Researcher: The target is a pterin-binding domain-containing protein from Halobacteria: MNLKMAHEPNDADGLILNTLTEGRNSPQNLADKLDYSRQYVQNRLQLLNAAEFVENIGGGLYELTDKGRDEIGAPERDQLERVADALDEIEAAFERGDPEAARAALEQAQEAISDTNSND

The starting nanobody, numbered sequentially along its chain, is: EVQLVESGGGLVKPGGSLRLSCAASGFLGNVEVMAWFRQAPGKEREFVSAIKSTGNINYADSVKGRFTISRDNAKNSLYLQMNSLRAEDTAVYYCAAFGRISPGSVVEYWGQGTLVTVSS

Predicted structure:
Amino acid sequence: MNLKMAHEPNDADGLILNTLTEGRNSPQNLADKLDYSRQYVQNRLQLLNAAEFVENIGGGLYELTDKGRDEIGAPERDQLERVADALDEIEAAFERGDPEAARAALEQAQEAISDTNSND
Amino acid sequence: EVQLVESGGGLVKPGGSLRLSCAASGFLGNVEVMAWFRQAPGKEREFVSAIKSTGNINYADSVKGRFTISRDNAKNSLYLQMNSLRAEDTAVYYCAAFGRISPGSVVEYWGQGTLVTVSS
């Protein structure tokens, strides 16, 4: 009786994670795109979620975590997201006439860029 | 290599309870997630619950509130407490262990399964 089977790589997880680099997605859409059953994709997403590679964000949608991005070699979302968020706040601050908020957001963007360079 | 052996399956009436056990042996250092799956006759294997070594727990919606997964690291054992059982819970239940869940580097170990029958 064979109680254990070590399987060679199941490419489904990699394909799911790579597809999620394009943005949040649902099990049905992933299954349609990757030509798997919805149940199979849901099973893999639950395992990826348990391993903290993806996060269920509600509405039946999943997105990559920072750990998931690291696993497939995608750009670090945290650094890119911090810069993008800061740039959005700079624009919003100017629209409402709040130059101190704009200056603070600029400092946050500069810090996010500096953290990336110092880790190199 | 990891070996998994399930026990505790049997016949139970609707509304009843059953506790499944899974004894794990072998080197577990690379195992990040342990899980229960089930397969009813004529259906695809279905995710039931998973627990990460750090304590993150996920449940399928169909069992949430009725089933409780737990792990005893000292005994290398995984458990599934199943309460308020229904006929649709009838299936072969599989213990599974997953390590390095990542693109092109998935290691999966499966038990042989234990039959749970919920019938009047």

Modeller: All structures and binding effects here are model predictions, so experiments might show something different.

Researcher: Is E32I+E108D predicted to make this binder stickier to the target?

Modeller: No, about equally sticky in the prediction, so the start remains the running best. In CDR1, E32 has no steady partner, whereas I32 rests against target F53. In CDR3, the shorter D108 keeps the salt bridge to target R44 and adds a hydrogen bond to target N10. The binder shifts, however, and its I101 leaves target F53, so gains and losses may cancel.

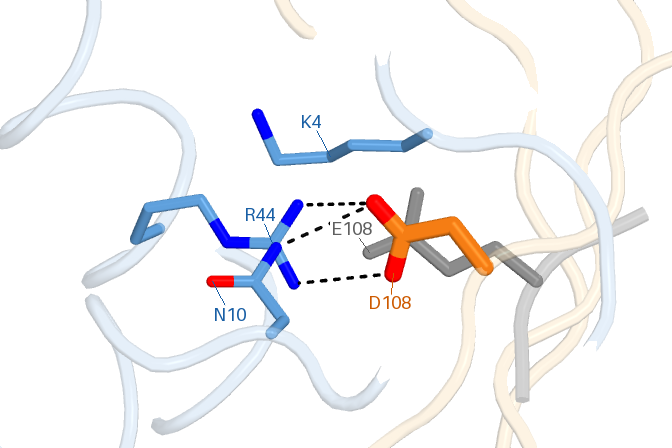
E108D beside target K4, N10 and R44, with the old side chain gray, the new one orange and target residues blue. Each close-up shows one of several predicted models, with close polar atoms joined by dashes; some don't hold up in repeat predictions, and the text doesn't count them.

Researcher: Is N58H+I101E a neutral change as far as modelled binding goes?

Modeller: No, it's predicted to be highly detrimental. Originally, N58 in CDR2 hydrogen-bonds to the backbone of target Q46, and I101 in CDR3 lies against target F53. The variant has no reliable placement. A carboxylate beside that aromatic ring could be costly, but the two swaps' effects can't be separated.

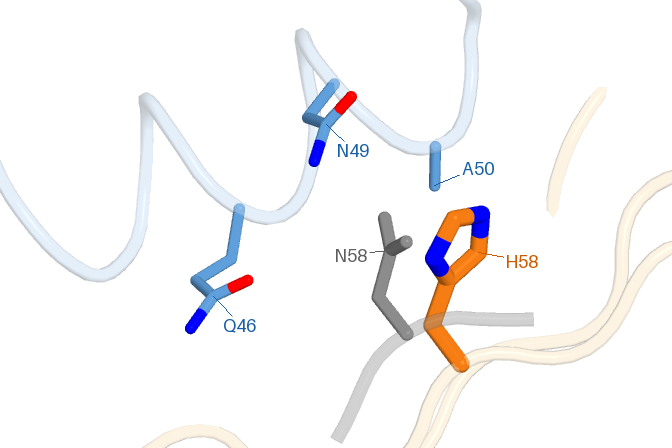
N58H with target Q46, N49 and A50.

Researcher: Assess whether V33R+P103Y is likely to gain or lose affinity.

Modeller: It's expected to lose a great deal. Binder V33 sits against target A50 and A51, while P103 nestles among target G14, L17, E71 and I72. Both replacements are much larger and may crowd these helical surfaces, though no dependable complex emerges to confirm that.

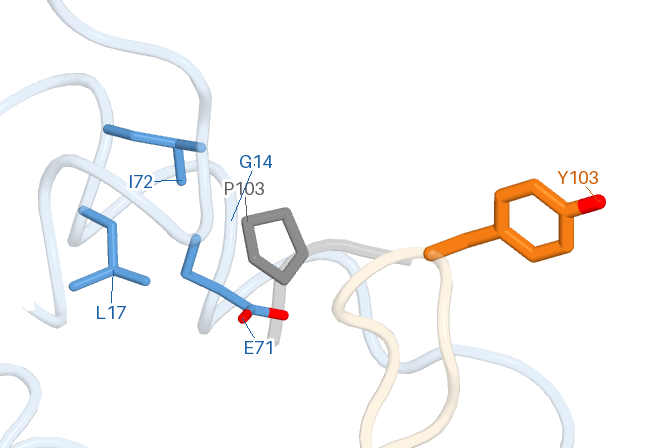
P103Y overlaid on the earlier design's pose, with target G14, L17, E71 and I72.

Researcher: Is the predicted effect of G104V on affinity positive, negative, or null?

Modeller: Negative, as modelled. G104 in CDR3 only grazes target P9, and the valine variant's position is uncertain, so contacts explain little. Glycine may allow a loop shape that a branched residue resists.

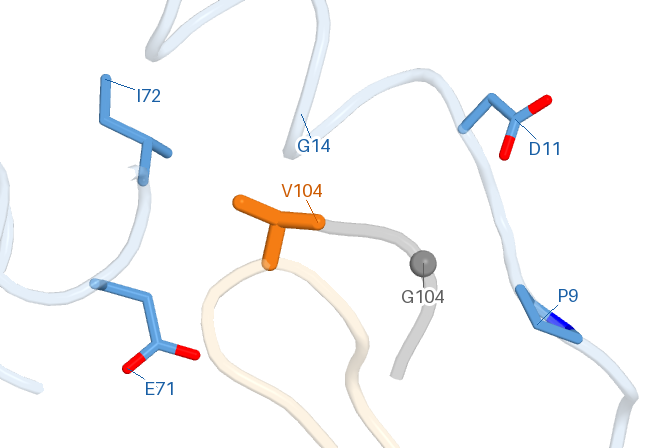
G104V overlaid on the earlier design's pose, near target P9, G14 and E71.

Researcher: Does I101L make the binder stickier in the model?

Modeller: No, it's predicted to be less sticky. I101 leans on target F53, and with leucine the binder finds no convincing fit. Both side chains are hydrophobic, so their different branching may matter here.

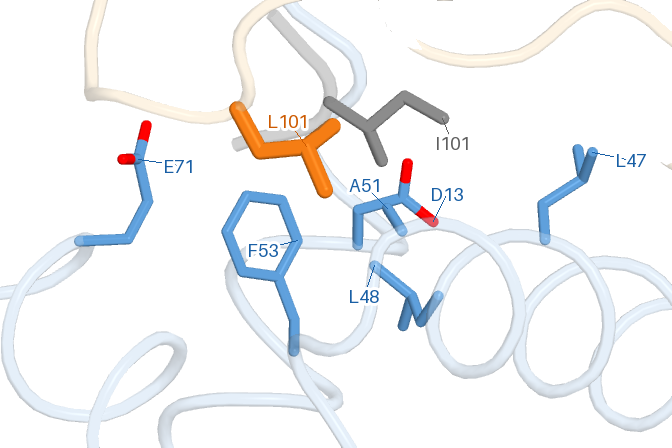
I101L with target L47, L48, A51 and F53.

Researcher: Is E32I alone neutral for predicted binding?

Modeller: No, its computed effect is detrimental. Binder E32 has no stable contact to lose, and I32 can't be placed reliably, so the cause is unclear. Its contact with target F53, seen alongside E108D, can't be assumed here.

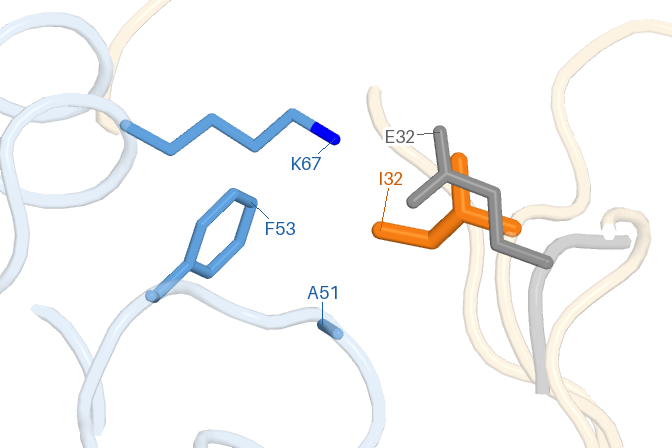
E32I near target A51, F53 and K67.

Researcher: Is N58L+E108I likely to gain or lose affinity?

Modeller: A large loss is predicted. Hydrocarbon side chains can't reproduce binder N58's hydrogen bond to the target Q46 backbone or binder E108's salt bridge to target R44. Those losses may contribute, but there is no trustworthy structure to show the new contacts.

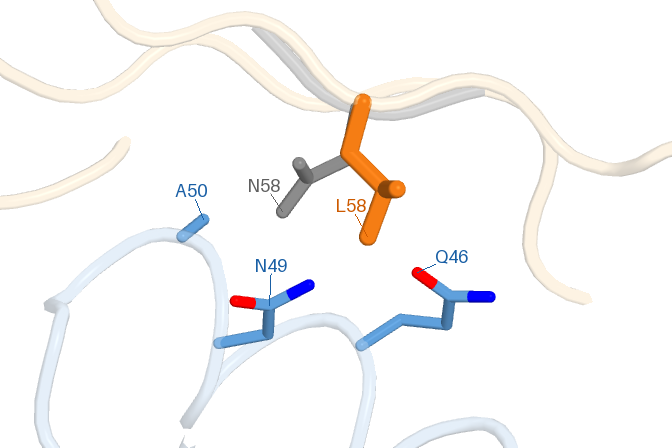
N58L overlaid on the earlier design's pose, with target Q46, N49 and A50.

Researcher: Is the computed effect of I101L+E108D positive, negative, or null?

Modeller: About null, so the start is still the running best. Binder L101 gives up target F53, while D108 retains the bridge to target R44. As the binder shifts, its E32 pairs with target K67 and its F98 reaches target L48 and A51. Both I101L and E32I fare worse alone than with E108D, suggesting that aspartate compensates, although it never appears alone.

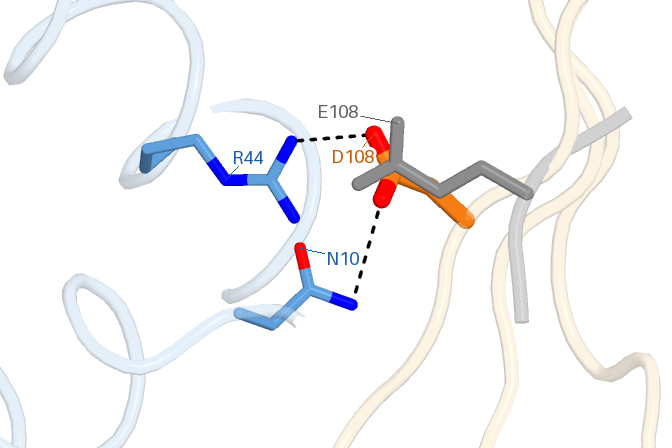
E108D with target N10 and R44.

Researcher: Should we expect K52W+V106M to make the binder stickier?

Modeller: No, far less sticky by prediction. K52 in CDR2 forms a salt bridge with target E52 and a hydrogen bond to the target A51 backbone. V106 in CDR3 merely brushes target H7, N10, D13 and R44. The variant settles into no clear arrangement. Tryptophan may be too bulky, but methionine could share the blame.

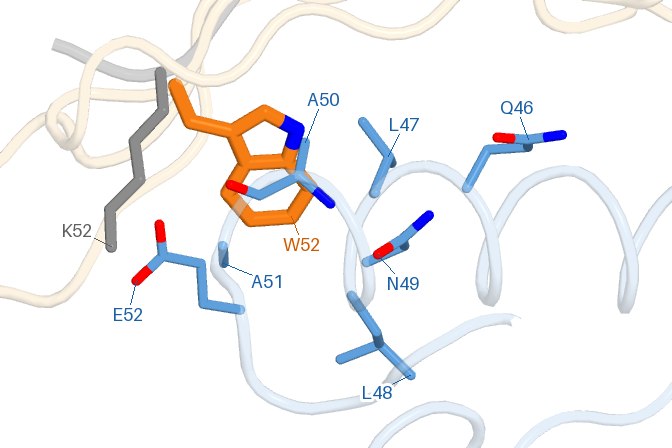
K52W overlaid on the earlier design's pose, beside target A50, A51 and E52.

Researcher: Is E32I+V106F neutral as far as modelled binding goes?

Modeller: No, it's predicted to be strongly beneficial, and it becomes the running best. Where valine made only glancing contact, binder F106 presses against target D13, L17, F53 and E71, and its backbone hydrogen-bonds to that of target N10. Binder I32 gains contact with target F53 as I101 loses it, and the shifted binder brings its R100 against target E71. Since E32I alone hurts, I infer that the ring fills an underused hollow, perhaps with help from the isoleucine.

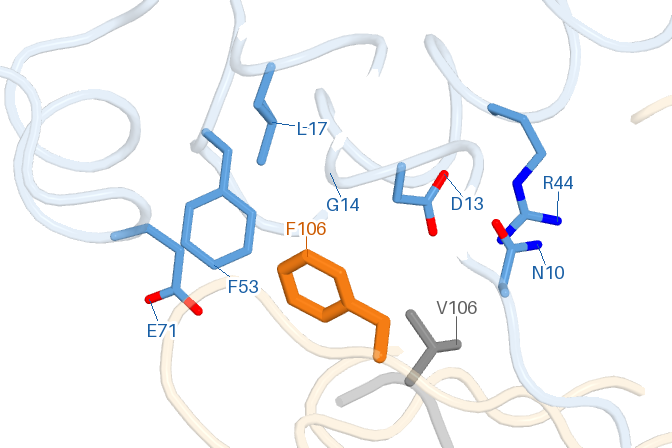
V106F among target N10, D13, L17, F53 and E71.

Researcher: On that background, assess whether A35L+N58T is likely to gain or lose affinity.

Modeller: It's predicted to lose affinity. In CDR1, A35 hardly reaches target L47, while L35 contacts target L47 and A50. But binder T58 loses asparagine's hold on target Q46 and A50, and the framework shifts, dropping hydrogen bonds to target S37 and N43. The added packing apparently doesn't repay those losses.

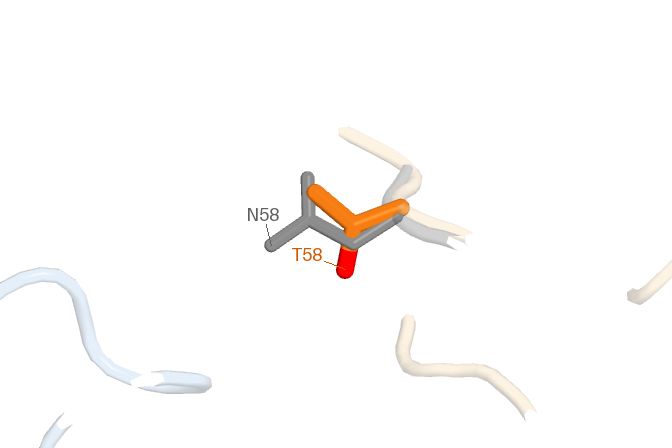
N58T, with the old binder overlaid on the new pose and no target residue near enough to draw.

Researcher: Is the modelled effect of A35M+G104R positive, negative, or null?

Modeller: Strongly negative, with no credible bound structure. In the running best, binder G104 hydrogen-bonds through its backbone to target E71. Arginine might distort that close approach, while methionine might crowd target L47, which binder A35 only skims.

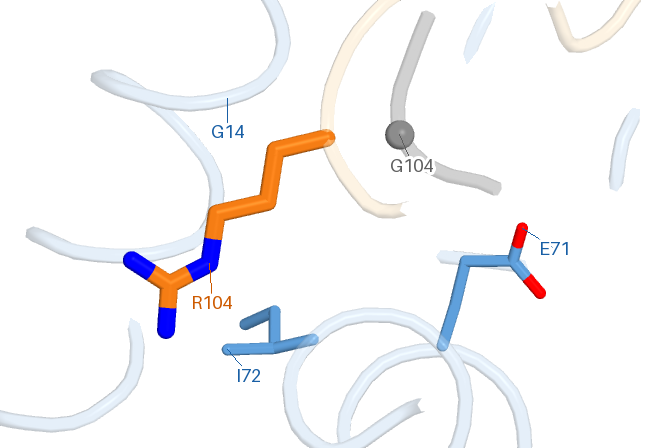
G104R beside target G14, E71 and I72.

Researcher: Is F98V+E108Y predicted to make the binder stickier?

Modeller: No, less sticky in the model. F98 in CDR3 lies against target D13 and L48, whereas the smaller valine just grazes target L47. Binder Y108 hydrogen-bonds to target D13 and R44, but gives up glutamate's salt bridge to target R44 and hydrogen bonds to target E8 and N10. Lost packing, lost charge pairing or both could be responsible.

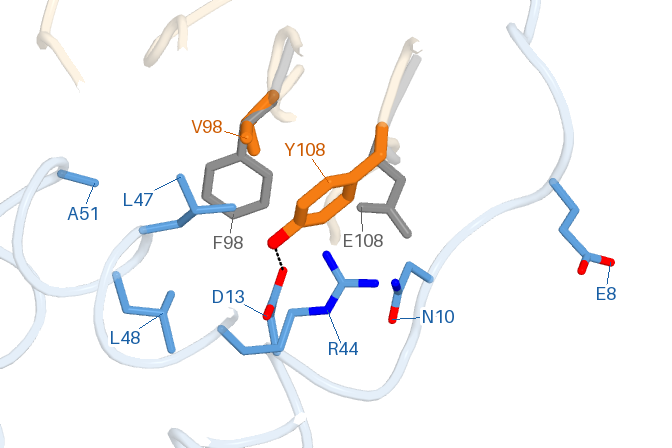
F98V+E108Y with target E8, N10, D13, R44, L47 and L48.

Researcher: Is F98T+F106N a neutral change for predicted binding?

Modeller: No, it's computed to be very detrimental, and the binder's placement becomes uncertain. Smaller polar groups replace the rings that cover target D13, L17, L48 and F53. That probably leaves a largely hydrophobic patch poorly filled.

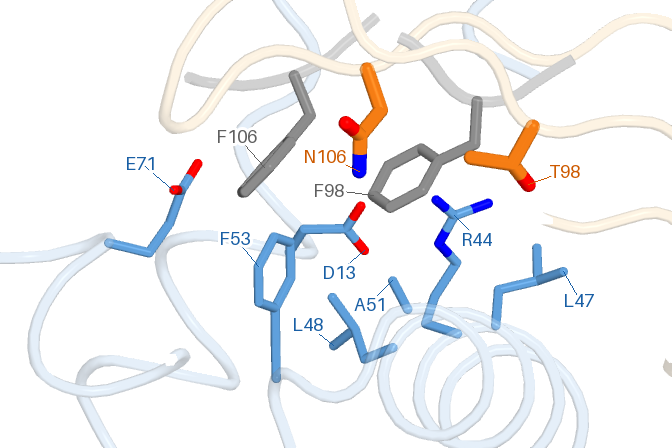
F98T+F106N with target D13, L48, F53 and E71.

Researcher: Is N58L alone likely to gain or lose affinity?

Modeller: Likely neither; predicted affinity holds, and the running best is unchanged. Binder L58 trades the hydrogen bond to the target Q46 backbone for packing against target Q46 and N49, while binder N56 loses its bond to target N49. This tolerance casts suspicion on E108I in the earlier pair, though the background differs.

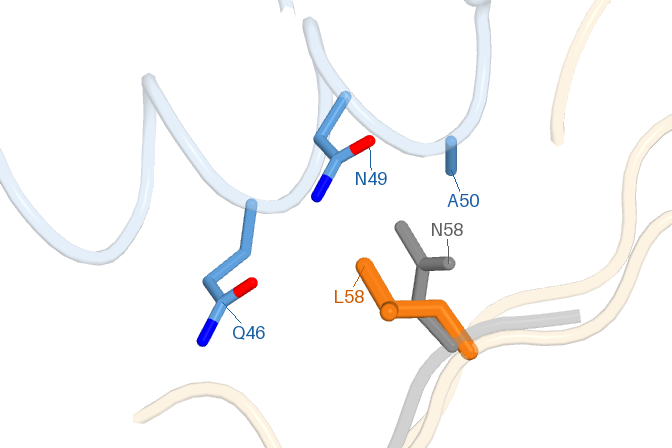
N58L beside target Q46, N49 and A50.

Researcher: Is the predicted effect of K52A on affinity positive, negative, or null?

Modeller: Positive, as computed, so K52A joins the running best. Binder K52 bridges to target E52 but also sits near the positive target K67, and its bond to the target A51 backbone is already gone in this background. Alanine scarcely meets target A50. Relief from charge repulsion, or from confining a long side chain, may outweigh the lost salt bridge.

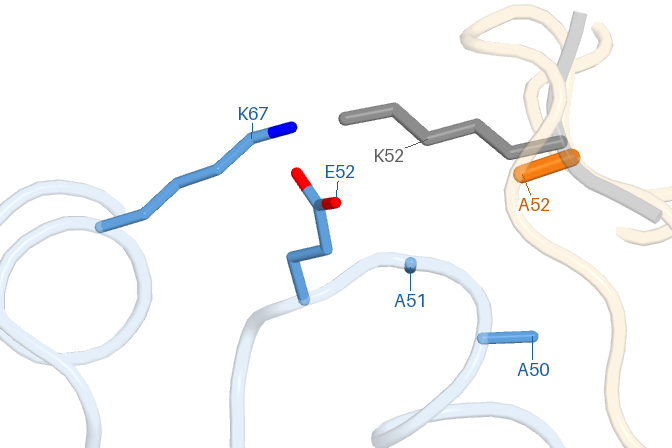
K52A with target A50, A51, E52 and K67.

Researcher: Does P103N+E108W make the modelled binder stickier?

Modeller: No, it's predicted to be far less sticky. Binder P103 now only brushes target E71, and asparagine is similarly peripheral. Binder W108 lies against target N10, R44 and L47 and hydrogen-bonds to target D13, but the salt bridge and the bonds to target E8 and N10 disappear. As with tyrosine, a ring seems a poor substitute for the acid, though neither swap is isolated.

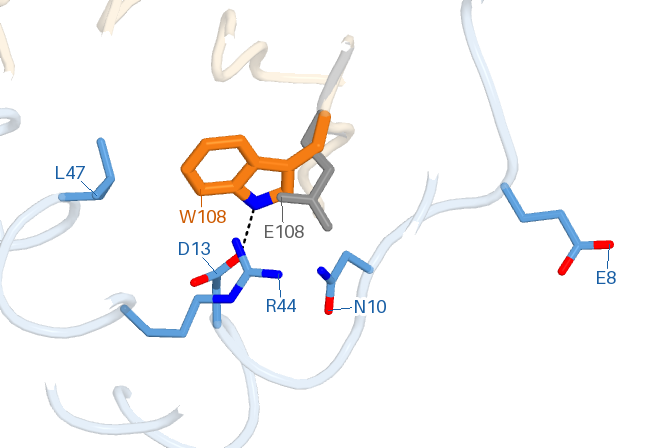
E108W among target E8, N10, D13, R44 and L47.

Researcher: Is R100Y+Y109Q neutral as far as computed binding goes?

Modeller: No, it's predicted to be detrimental. Binder Y100 still touches target E71 but lacks arginine's salt bridge, and binder G104 loses a hydrogen bond to that same glutamate. Binder Q109 keeps tyrosine's contact with target H7 and adds a bond to its backbone. The losses around target E71 may outweigh that addition.

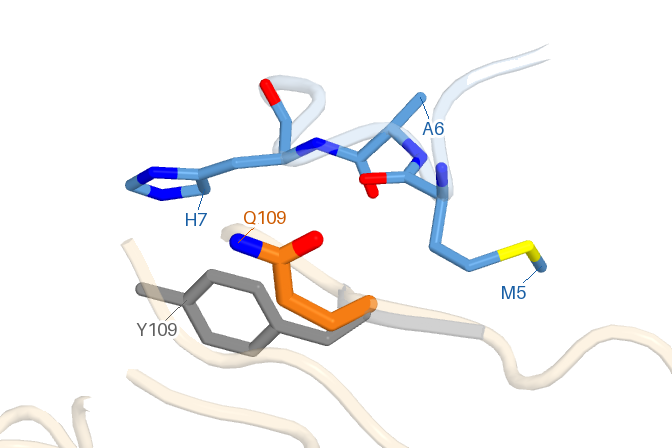
Y109Q beside target M5, A6 and H7.

Researcher: Assess whether F98M+P103N is likely to gain or lose affinity.

Modeller: It's expected to gain affinity, and it becomes the running best. Binder M98 keeps phenylalanine's contact with target D13 but not with target L47 and L48, while N103, like proline, stays at the rim near target E71. Binder E108 gains packing against target R44, and V33 leaves target A50. These contacts don't readily explain the gain. Flexible methionine or the removal of proline might let CDR3 settle better.

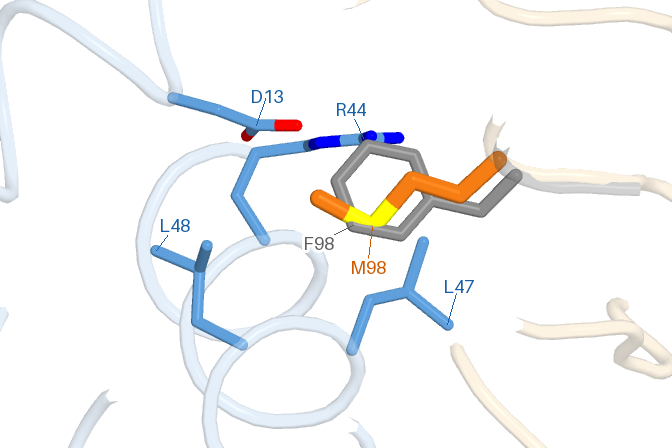
F98M with target D13, R44, L47 and L48.

Researcher: Which design is best overall?

Modeller: The one carrying E32I+K52A+F98M+P103N+V106F, predicted to bind far better than the start: EVQLVESGGGLVKPGGSLRLSCAASGFLGNVIVMAWFRQAPGKEREFVSAIASTGNINYADSVKGRFTISRDNAKNSLYLQMNSLRAEDTAVYYCAAMGRISNGSFVEYWGQGTLVTVSS

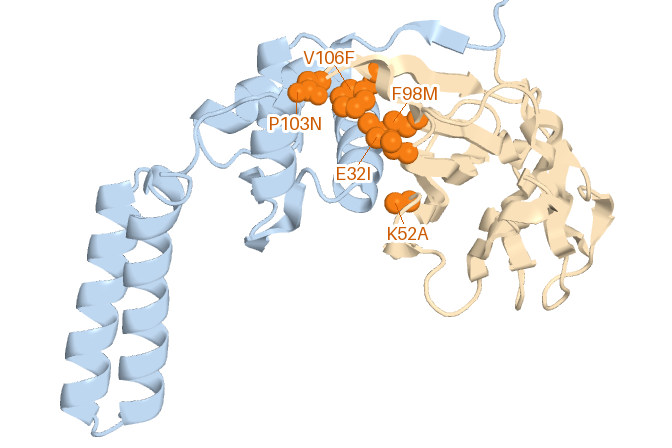
The final complex, with the target pale blue, the binder pale orange and side chains that differ from the start as orange spheres.

Researcher: What does this target want from a binder?

Modeller: The predictions favor a CDR3 with an aromatic ring at 106 against target D13, L17, F53 and E71, accompanied by hydrophobic I32 from CDR1. Around it they favor complementary charges: an acid at binder 108 for target R44, and arginine at 100 for target E71. Glycine suits binder 104, whose backbone also bonds to target E71. Methionine at 98 and asparagine at 103 are favored as a pair, and small, uncharged alanine is preferred at 52.

The framework contributes too, with F37 and F47 lying along the target helix at N43 and L47. Nearby, binder 58 accepts either asparagine's hydrogen bonds or leucine's packing.

The predictions argue against removing the charges at binder 100 and 108, replacing G104, putting small side chains at 98 or a small polar one at 106, and adding bulk at 33, 35 or 52. Most of those warnings come from paired swaps, so they apply less firmly to any single position.